# A nanobody against a cadherin domain of Fat 4

The starting design is a nanobody that lies along exposed strands of a cadherin domain from human Protocadherin Fat 4.

Target sequence: PTDMLDLTVEENIGDGSKIMQLTAMDADEGANALVTYTIISGADDSFRIDPESGDLIATRRLDRERRSKYSLLVRADDGLQSSDMRINITVSDVNDHTPKF

Starting design: DVQLVESGGGLVQPGGSLRLSCAASGRTISDDAMGWFRQAPGKEREFVVAIFRRGTTVDAVSLEGRFTISRDNAKNTVYLQINSLRPEDTAVYYCASDDSDSGSVSTDYDDYDYWGQGTLVTVSS

Structure prediction before any mutation:
């Protein structure tokens, strides 16, 4: 089973904005092992992930009318094993404090 | 019956640290995704950090990496380490879990089935 993150980002988040940070656990006890992060699919030229830090970053201004949902497949690879995570992104109205029903 | 109980809150000075605990009963959390949320006075409950069953963690960027989640499966307990505390971190902190076998985490608090009662963290000014 693939780990799944559901997250909401407000529209109009700007190019270069950090959305969230992933930190993968190295199951083989490599405490200082380098983990490399890659978006395998689903970015639609709208997201990138920093291969070293795991920061998920918007690469364009998000616009709910252009596209309101993304499903990214992200891979963390420590050189010995890899694991995948699905990140489902919903683009919402511009208000990060609005209650949802 | 699943029960989550937070503890470790209290009064702390700016720049200080606290470790919160979330002890689970009625369910083994080793296979669950677990999350921490917080609610400041007058604000809606907001996502802080989560840990997936396989140990991957995700955190809200606005918190600048000051919040770290960990899990001790032998104690059936999840922890939140809060460093470099600021007055704006004053809030009630809740842990939450979803009983789905999918291992899903959401930043939407409406997606969680089980909640603790919360533990208050007050950062003095």
């Amino acid at each position: 089973p693939t780990d799944m993150l559901d997250l909401t980002v407000e529209e109009n988040i700007g190019d270069g904005s950090k959305i969230m940070q992933l930190t993968a656990m190295d199951a083989d006890e490599g405490a200082n092992a380098l983990v490399t992060y890659t978006i395998i699919s689903g970015a639609d030229d709208s997201f990138r992930i920093d291969p070293e830090s795991g920061d998920l970053i918007a690469t364009r201004r998000l616009d709910r009318e252009r596209r309101s949902k993304y499903s990214l497949l992200v891979r963390a690879d420590d050189g010995l094993q890899s694991s995948d995570m699905r990140i489902n992104i919903t683009v919402s109205d511009v208000n990060d404090h609005t209650p949802k029903f | 019956d699943v029960q989550l109980v937070e503890s470790g809150g209290g009064l702390v000075q700016p720049g200080g640290s606290l470790r919160l605990s979330c002890a689970a009963s009625g369910r083994t959390i080793s296979d669950d995704a677990m999350g921490w949320f917080r609610q400041a006075p007058g604000k809606e409950r907001e996502f802080v950090v989560a840990i997936f069953r396989r140990g991957t963690t995700v955190d809200a960027v606005s918190l600048e990496g000051r919040f770290t989640i960990s899990r001790d499966n032998a104690k059936n307990t999840v922890y939140l380490q809060i460093n470099s505390l600021r007055p704006e971190d004053t809030a009630v902190y809740y842990c939450a879990s979803d009983d789905s076998d999918s291992g899903s985490v959401s930043t939407d608090y409406d997606d969680y089935d089980y909640w603790g009662q919360g533990t208050l963290v007050t950062v003095s000014s």

Numbering is sequential along each chain. In the binder's CDR2, T57 and D59 pair backbone to backbone with target T23 and Q21, while F52, T56 and V58 cover a largely nonpolar patch that includes target L5, M20, L22 and M85. In CDR3, V105 and T107 follow the target strand from M4 to T8.

All structures and binding outcomes here are predictions from a modeled interface, not measurements. Each round edits the parent sequence, the best design so far, and only improvements are carried forward.

## The CDR3 strand

Q: Is T107->V harmful or helpful to the modeled complex?

A: Harmful. Binder T107 pairs with target D6, rests against L7 and hydrogen-bonds to the backbone of T8. Valine has a similar shape without the hydroxyl, but this variant cannot be placed reliably, so its contacts offer no explanation.

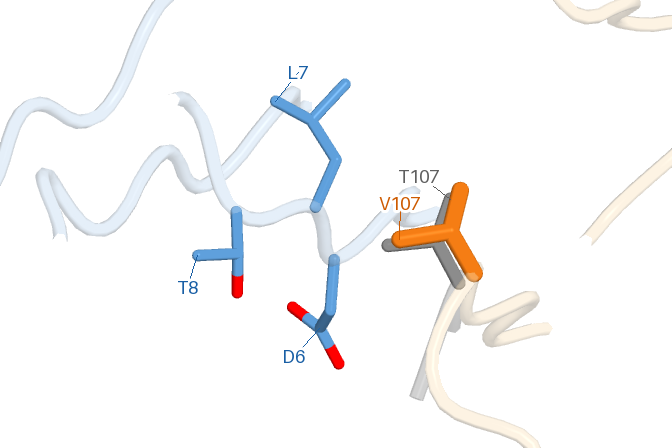
T107->V beside target D6, L7 and T8, with the old side chain gray, the new one orange and target residues blue. In every panel, a dashed line is a polar contact in that particular model; the text follows the consensus of the predictions, so the two can differ.

Q: In predicted binding, is S104->R an improvement or a regression?

A: An improvement, and R104 joins the parent sequence. Serine only grazes target M4, whereas arginine lies against target D6 and forms a salt bridge with it. A long, positive side chain appears to suit this acidic site.

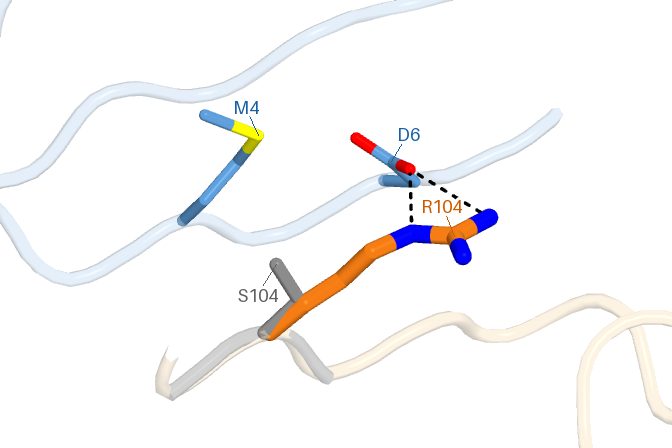
S104->R with target M4 and D6.

Q: What does G103->N do to predicted affinity?

A: Affinity is predicted to increase, and N103 is kept. Glycine merely brushes target D3 and M4, while asparagine makes a backbone hydrogen bond with M4. Being less flexible, it may hold the loop in a shape that extends the strand pairing.

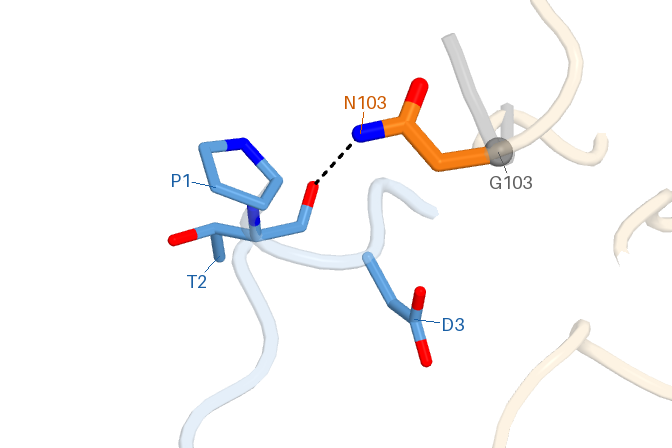
G103->N with target P1, T2 and D3.

## The CDR2 face and the edge of CDR3

Q: True or false: V58->Y strengthens predicted binding.

A: False; modeled binding gets far weaker. Valine fits against target L5, M20 and L22, and tyrosine loses L22. Binder T57 also loses its backbone bond to target T23, while binder F47 and T56 part from target M20 and A24, respectively. The ring probably crowds the site and disturbs the neighboring strand.

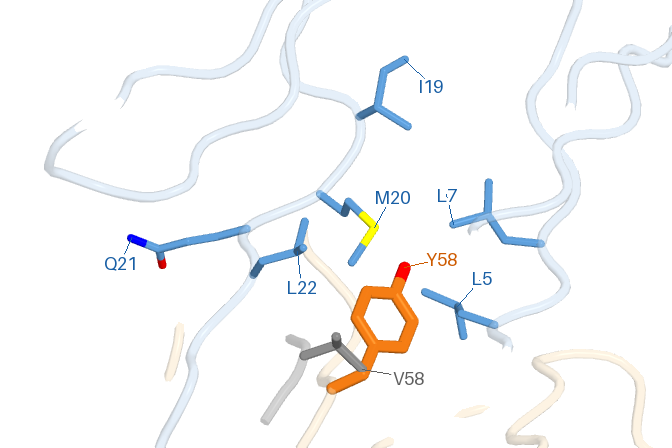
V58->Y among target L5, M20, L22 and their neighbors.

Q: Is D110->R expected to harm or help the complex?

A: Neither; it is roughly neutral. This CDR3 position has no lasting target contact with either charge. A salt bridge appears between binder R54 and target D3 without a clear benefit.

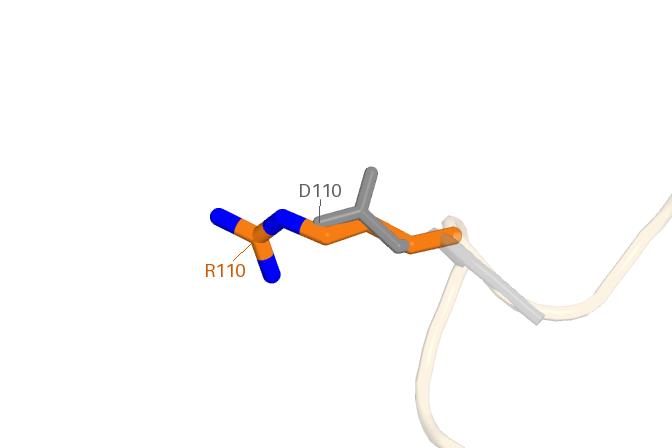
D110->R, with no target residue close enough to be drawn.

Q: Is F52->L a step forward or back in predicted binding?

A: Neither; it performs on par with the parent sequence. Phenylalanine touches target D3, M4, L5 and M85, and leucine keeps only D3 and M85. Binder T56 and V58 also lose some packing. New contacts from binder R54 to target D3 and from binder R104 to target M4 may compensate.

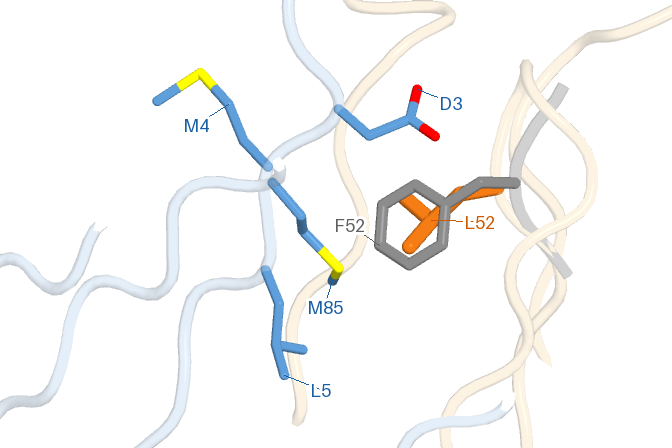
F52->L with target D3, M4, L5 and M85.

Q: How does V58->L affect affinity in the model?

A: Predicted affinity decreases. Leucine meets target L5, M20 and L22 just as valine does, but binder F52 loses target M4 while binder T107 gains target M20. The longer side chain may shift the fit unfavorably.

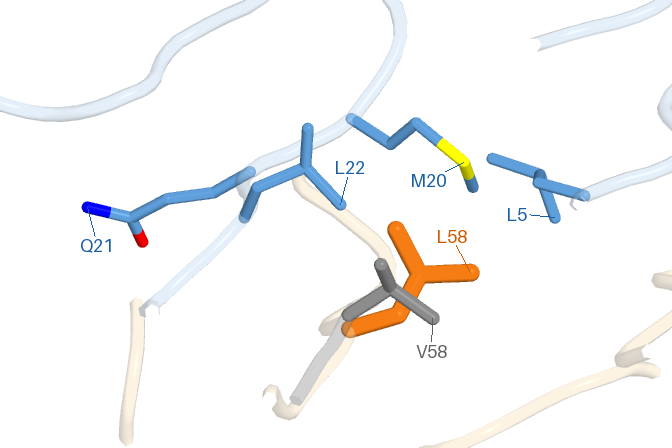
V58->L with target L5, M20, Q21 and L22.

Q: True or false: F52->I tightens modeled binding.

A: False; binding is predicted to be much weaker. Isoleucine keeps target D3 and M85 but gives up M4 and L5. Leucine loses the same contacts at no evident cost, so those losses alone do not explain the drop. Isoleucine's branching near the backbone may fit poorly, and binder R54 gains no contact with target D3 this time.

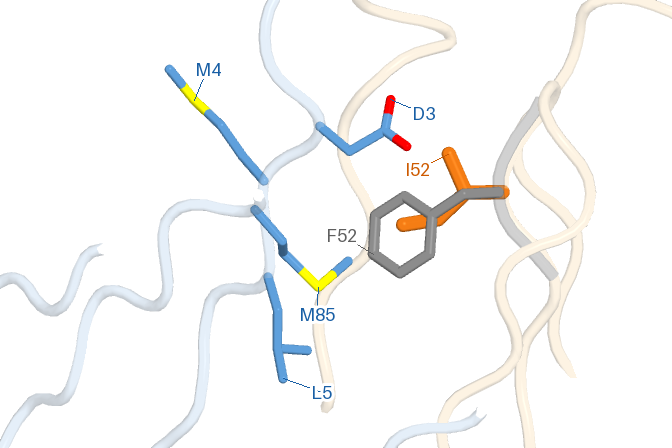
F52->I with target D3, M4, L5 and M85.

Q: Is D110->E harmful or helpful to the predicted complex?

A: Neither. Glutamate carries the same charge a little farther out but, like aspartate, finds no steady partner on the target.

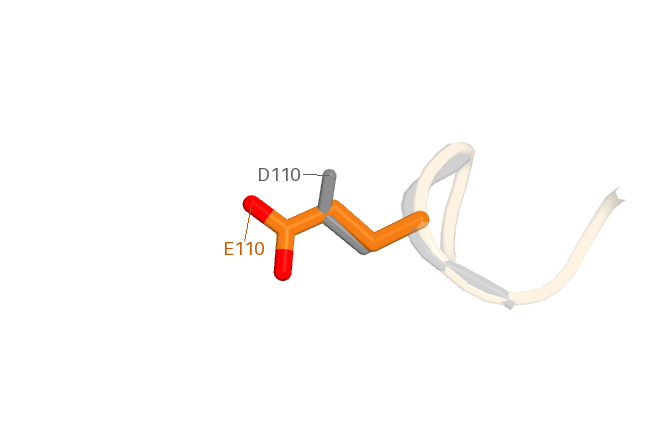
D110->E, with no target residue near enough to show.

Q: For computed binding, is D59->L an improvement or a regression?

A: Neither; it is about level with the parent sequence. Both residues pair with target Q21 through the backbone, which probably explains why a nonpolar side chain can replace an acidic one.

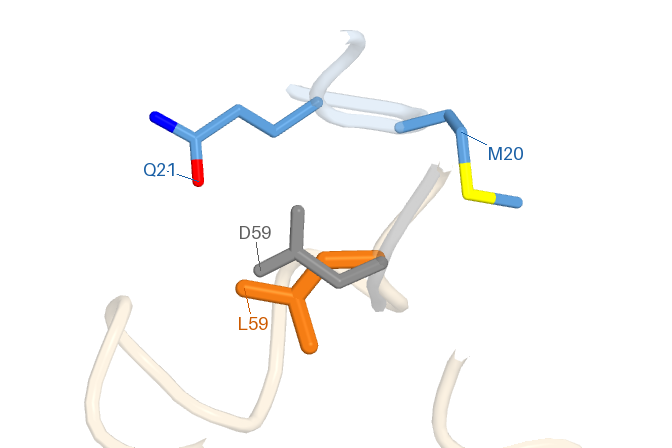
D59->L with target M20 and Q21.

## Around the target's N-terminal strand

Q: What effect does T107->V + D110->R have on predicted affinity?

A: None that is discernible. Binder V107 keeps threonine's backbone bond to target D6 and its contact with L7, while binder R110 stays unengaged. In this parent sequence, T107 already lacks the bond to target T8, which may be why valine is tolerated better than in the first round. A contribution from R110 cannot be excluded.

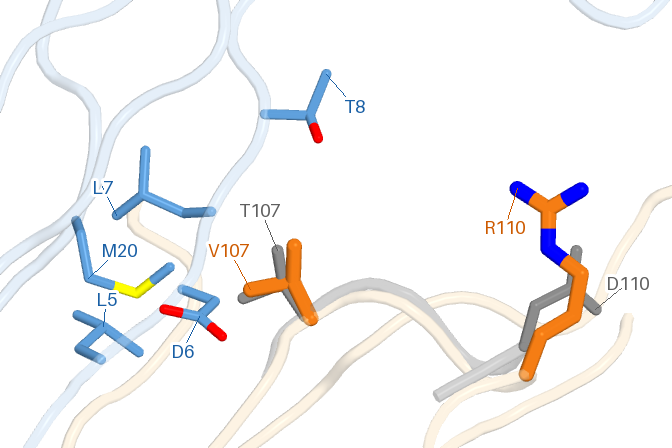
T107->V + D110->R with target L5, D6, L7, T8 and M20.

Q: True or false: R53->K strengthens binding in the model.

A: False; predicted binding is essentially unchanged. This CDR2 arginine only skims target P1, and lysine makes no stable contact, so there seems little to lose. A salt bridge from binder R54 to target D3 again brings no clear gain.

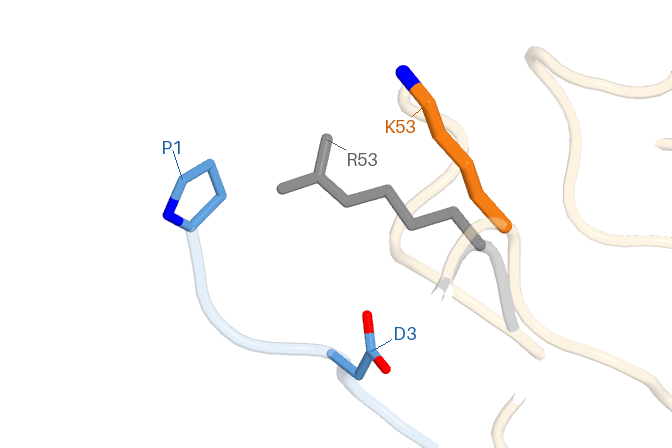
R53->K with target P1 and D3.

Q: Does R104->H harm or help the modeled complex?

A: Neither; it is roughly neutral, so R104 stays. Histidine still lies against target D6, replaces the salt bridge with a hydrogen bond and adds contact with target M4. A polar partner for D6 with some packing may serve as well as a full charge.

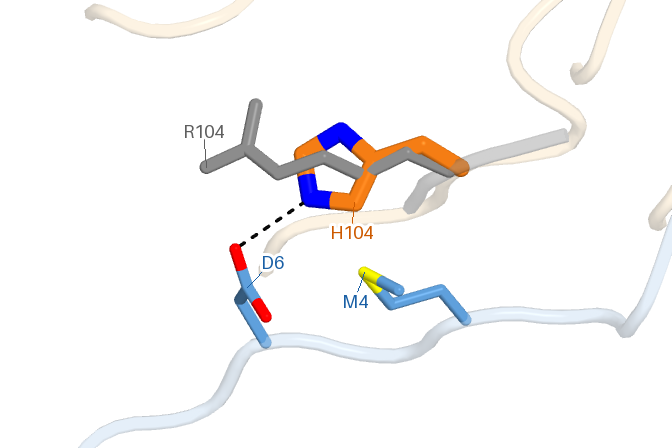
R104->H with target M4 and D6.

## The nonpolar patch and its rim

Q: In predicted binding, is V58->A + D110->R an improvement or a regression?

A: An improvement, and both edits enter the parent sequence. Alanine keeps target M20 but releases L5 and L22, while binder R110 now lightly brushes target P99 and K100. Binder R104 gains target M4, and binder V105 loses target L5. Since D110->R alone is neutral on the same parent sequence, alanine is the likelier cause, perhaps by letting the strands settle together, though the edits could cooperate.

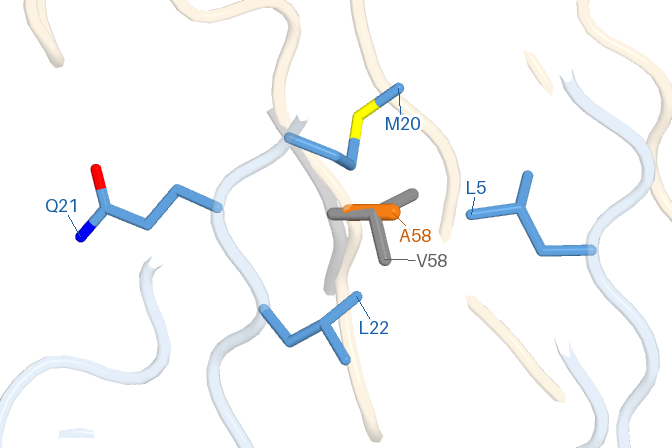
V58->A with target L5, M20, Q21 and L22.

Q: How does R54->K change computed affinity?

A: Not discernibly. Arginine has only glancing contact with target D3, M25 and S83. Lysine rests against D3, and the backbones of binder K54 and R53 both hydrogen-bond to it. These added contacts do not explain the flat result.

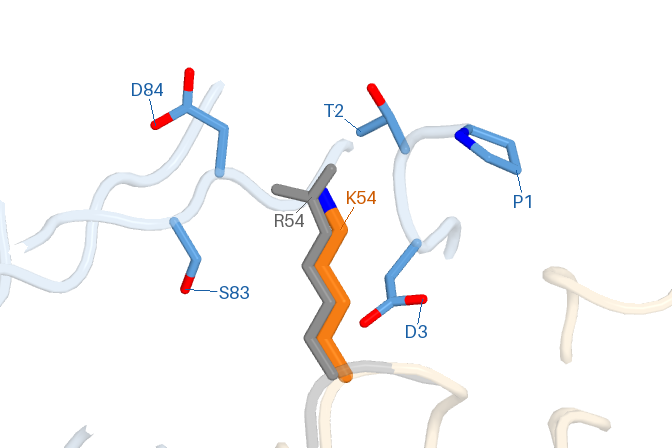
R54->K with target P1, T2, D3, S83 and D84.

Q: True or false: T107->F strengthens predicted binding.

A: False; modeled binding gets weaker. Phenylalanine keeps the backbone pairing with target D6 and the contact with L7, and reaches L5 and M20. However, threonine's additional hydrogen bonds to the backbone of target D6 and T8 vanish, and binder F47, A58 and V61 all lose target M20. The ring seems to gain its place at its neighbors' expense.

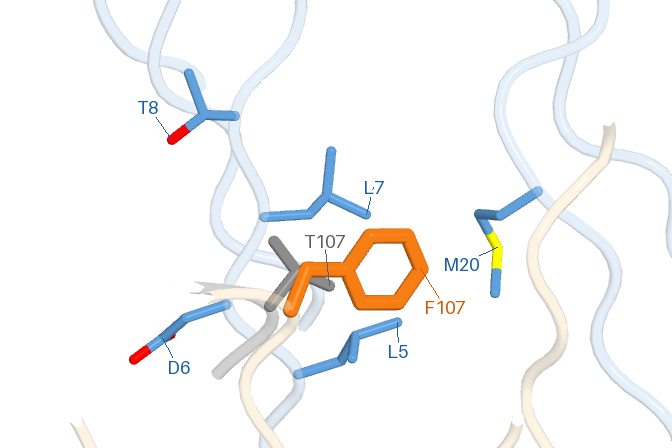
T107->F with target L5, D6, L7, T8 and M20.

Q: Is A58->I harmful or helpful to the computed complex?

A: Harmful. Alanine touches only target M20, and isoleucine adds L5, L22 and M85, but binder D111 now sits near the like-charged target D6. Repulsion may contribute, and the results for tyrosine, leucine, valine and alanine also suggest that bulk at position 58 is costly.

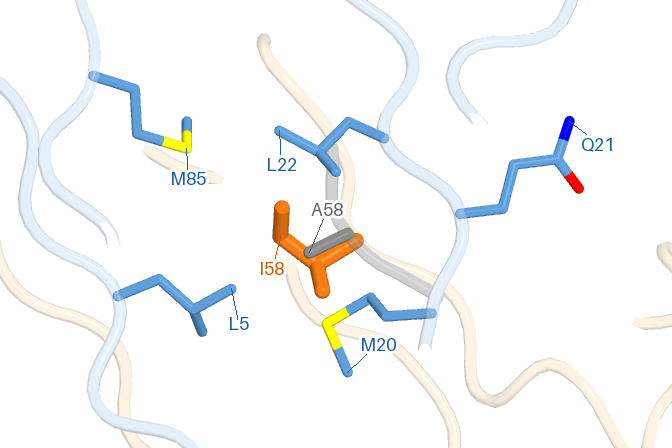
A58->I with target L5, M20, Q21, L22 and M85.

Q: Does F52->Y + T56->K improve or set back predicted binding?

A: It is a setback. Tyrosine gains a hydrogen bond to the backbone of target M4 but loses L5. Lysine keeps threonine's contacts with target A24 and M85, adding a salt bridge to D3 and a bond to the backbone of D84. Stripping water from these polar groups may cost more than the bonds return, but neither edit can be blamed individually.

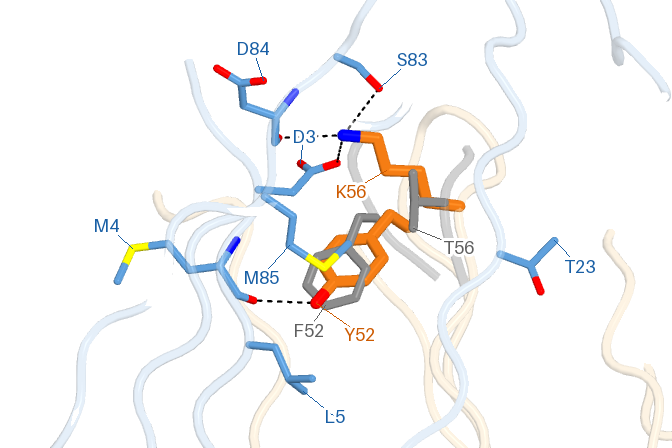
F52->Y + T56->K with target D3, M4, L5, D84, M85 and their neighbors.

Q: What does V105->Y do to predicted affinity?

A: It has no discernible effect. Both residues pair with target M4 and D6 through the backbone, so the side chain seems to matter little here. A new backbone bond from binder R54 to target D3 makes no evident difference.

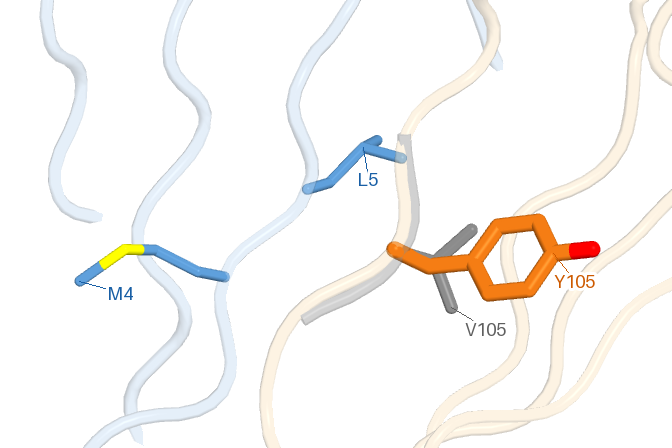
V105->Y with target M4 and L5.

## The whole interface

The best design carries G103->N + S104->R + V58->A + D110->R. It is predicted to bind far better than the starting design, and its interface is modeled with confidence.

Final design: DVQLVESGGGLVQPGGSLRLSCAASGRTISDDAMGWFRQAPGKEREFVVAIFRRGTTADAVSLEGRFTISRDNAKNTVYLQINSLRPEDTAVYYCASDDSDSNRVSTDYRDYDYWGQGTLVTVSS

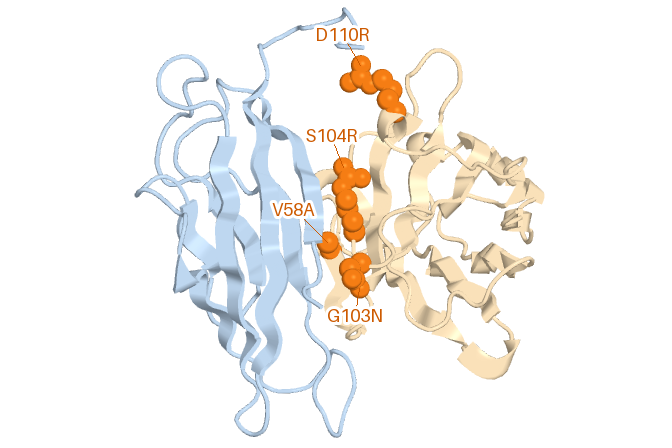
The final complex, with the target pale blue, the binder pale orange and the side chains that differ from the start as orange spheres.

The predictions favor a binder that pairs its backbone along two target strands: binder T57 and D59 with target T23 and Q21, and binder N103, V105 and T107 with target M4 and D6. Along CDR3 they favor asparagine over glycine at 103, arginine or histidine at 104 to engage target D6, and a compact threonine at 107. Binder positions 53, 54, 59, 105 and 110 tolerate the replacements tried.

Over the nonpolar patch, they favor phenylalanine at binder position 52, with leucine tolerated, and a small residue such as alanine at 58, which shares target M20 with framework residues F47 and V61. They argue against bulk at 58, phenylalanine at 107, isoleucine at 52 and the combination of Y52 with K56, even where these add contacts.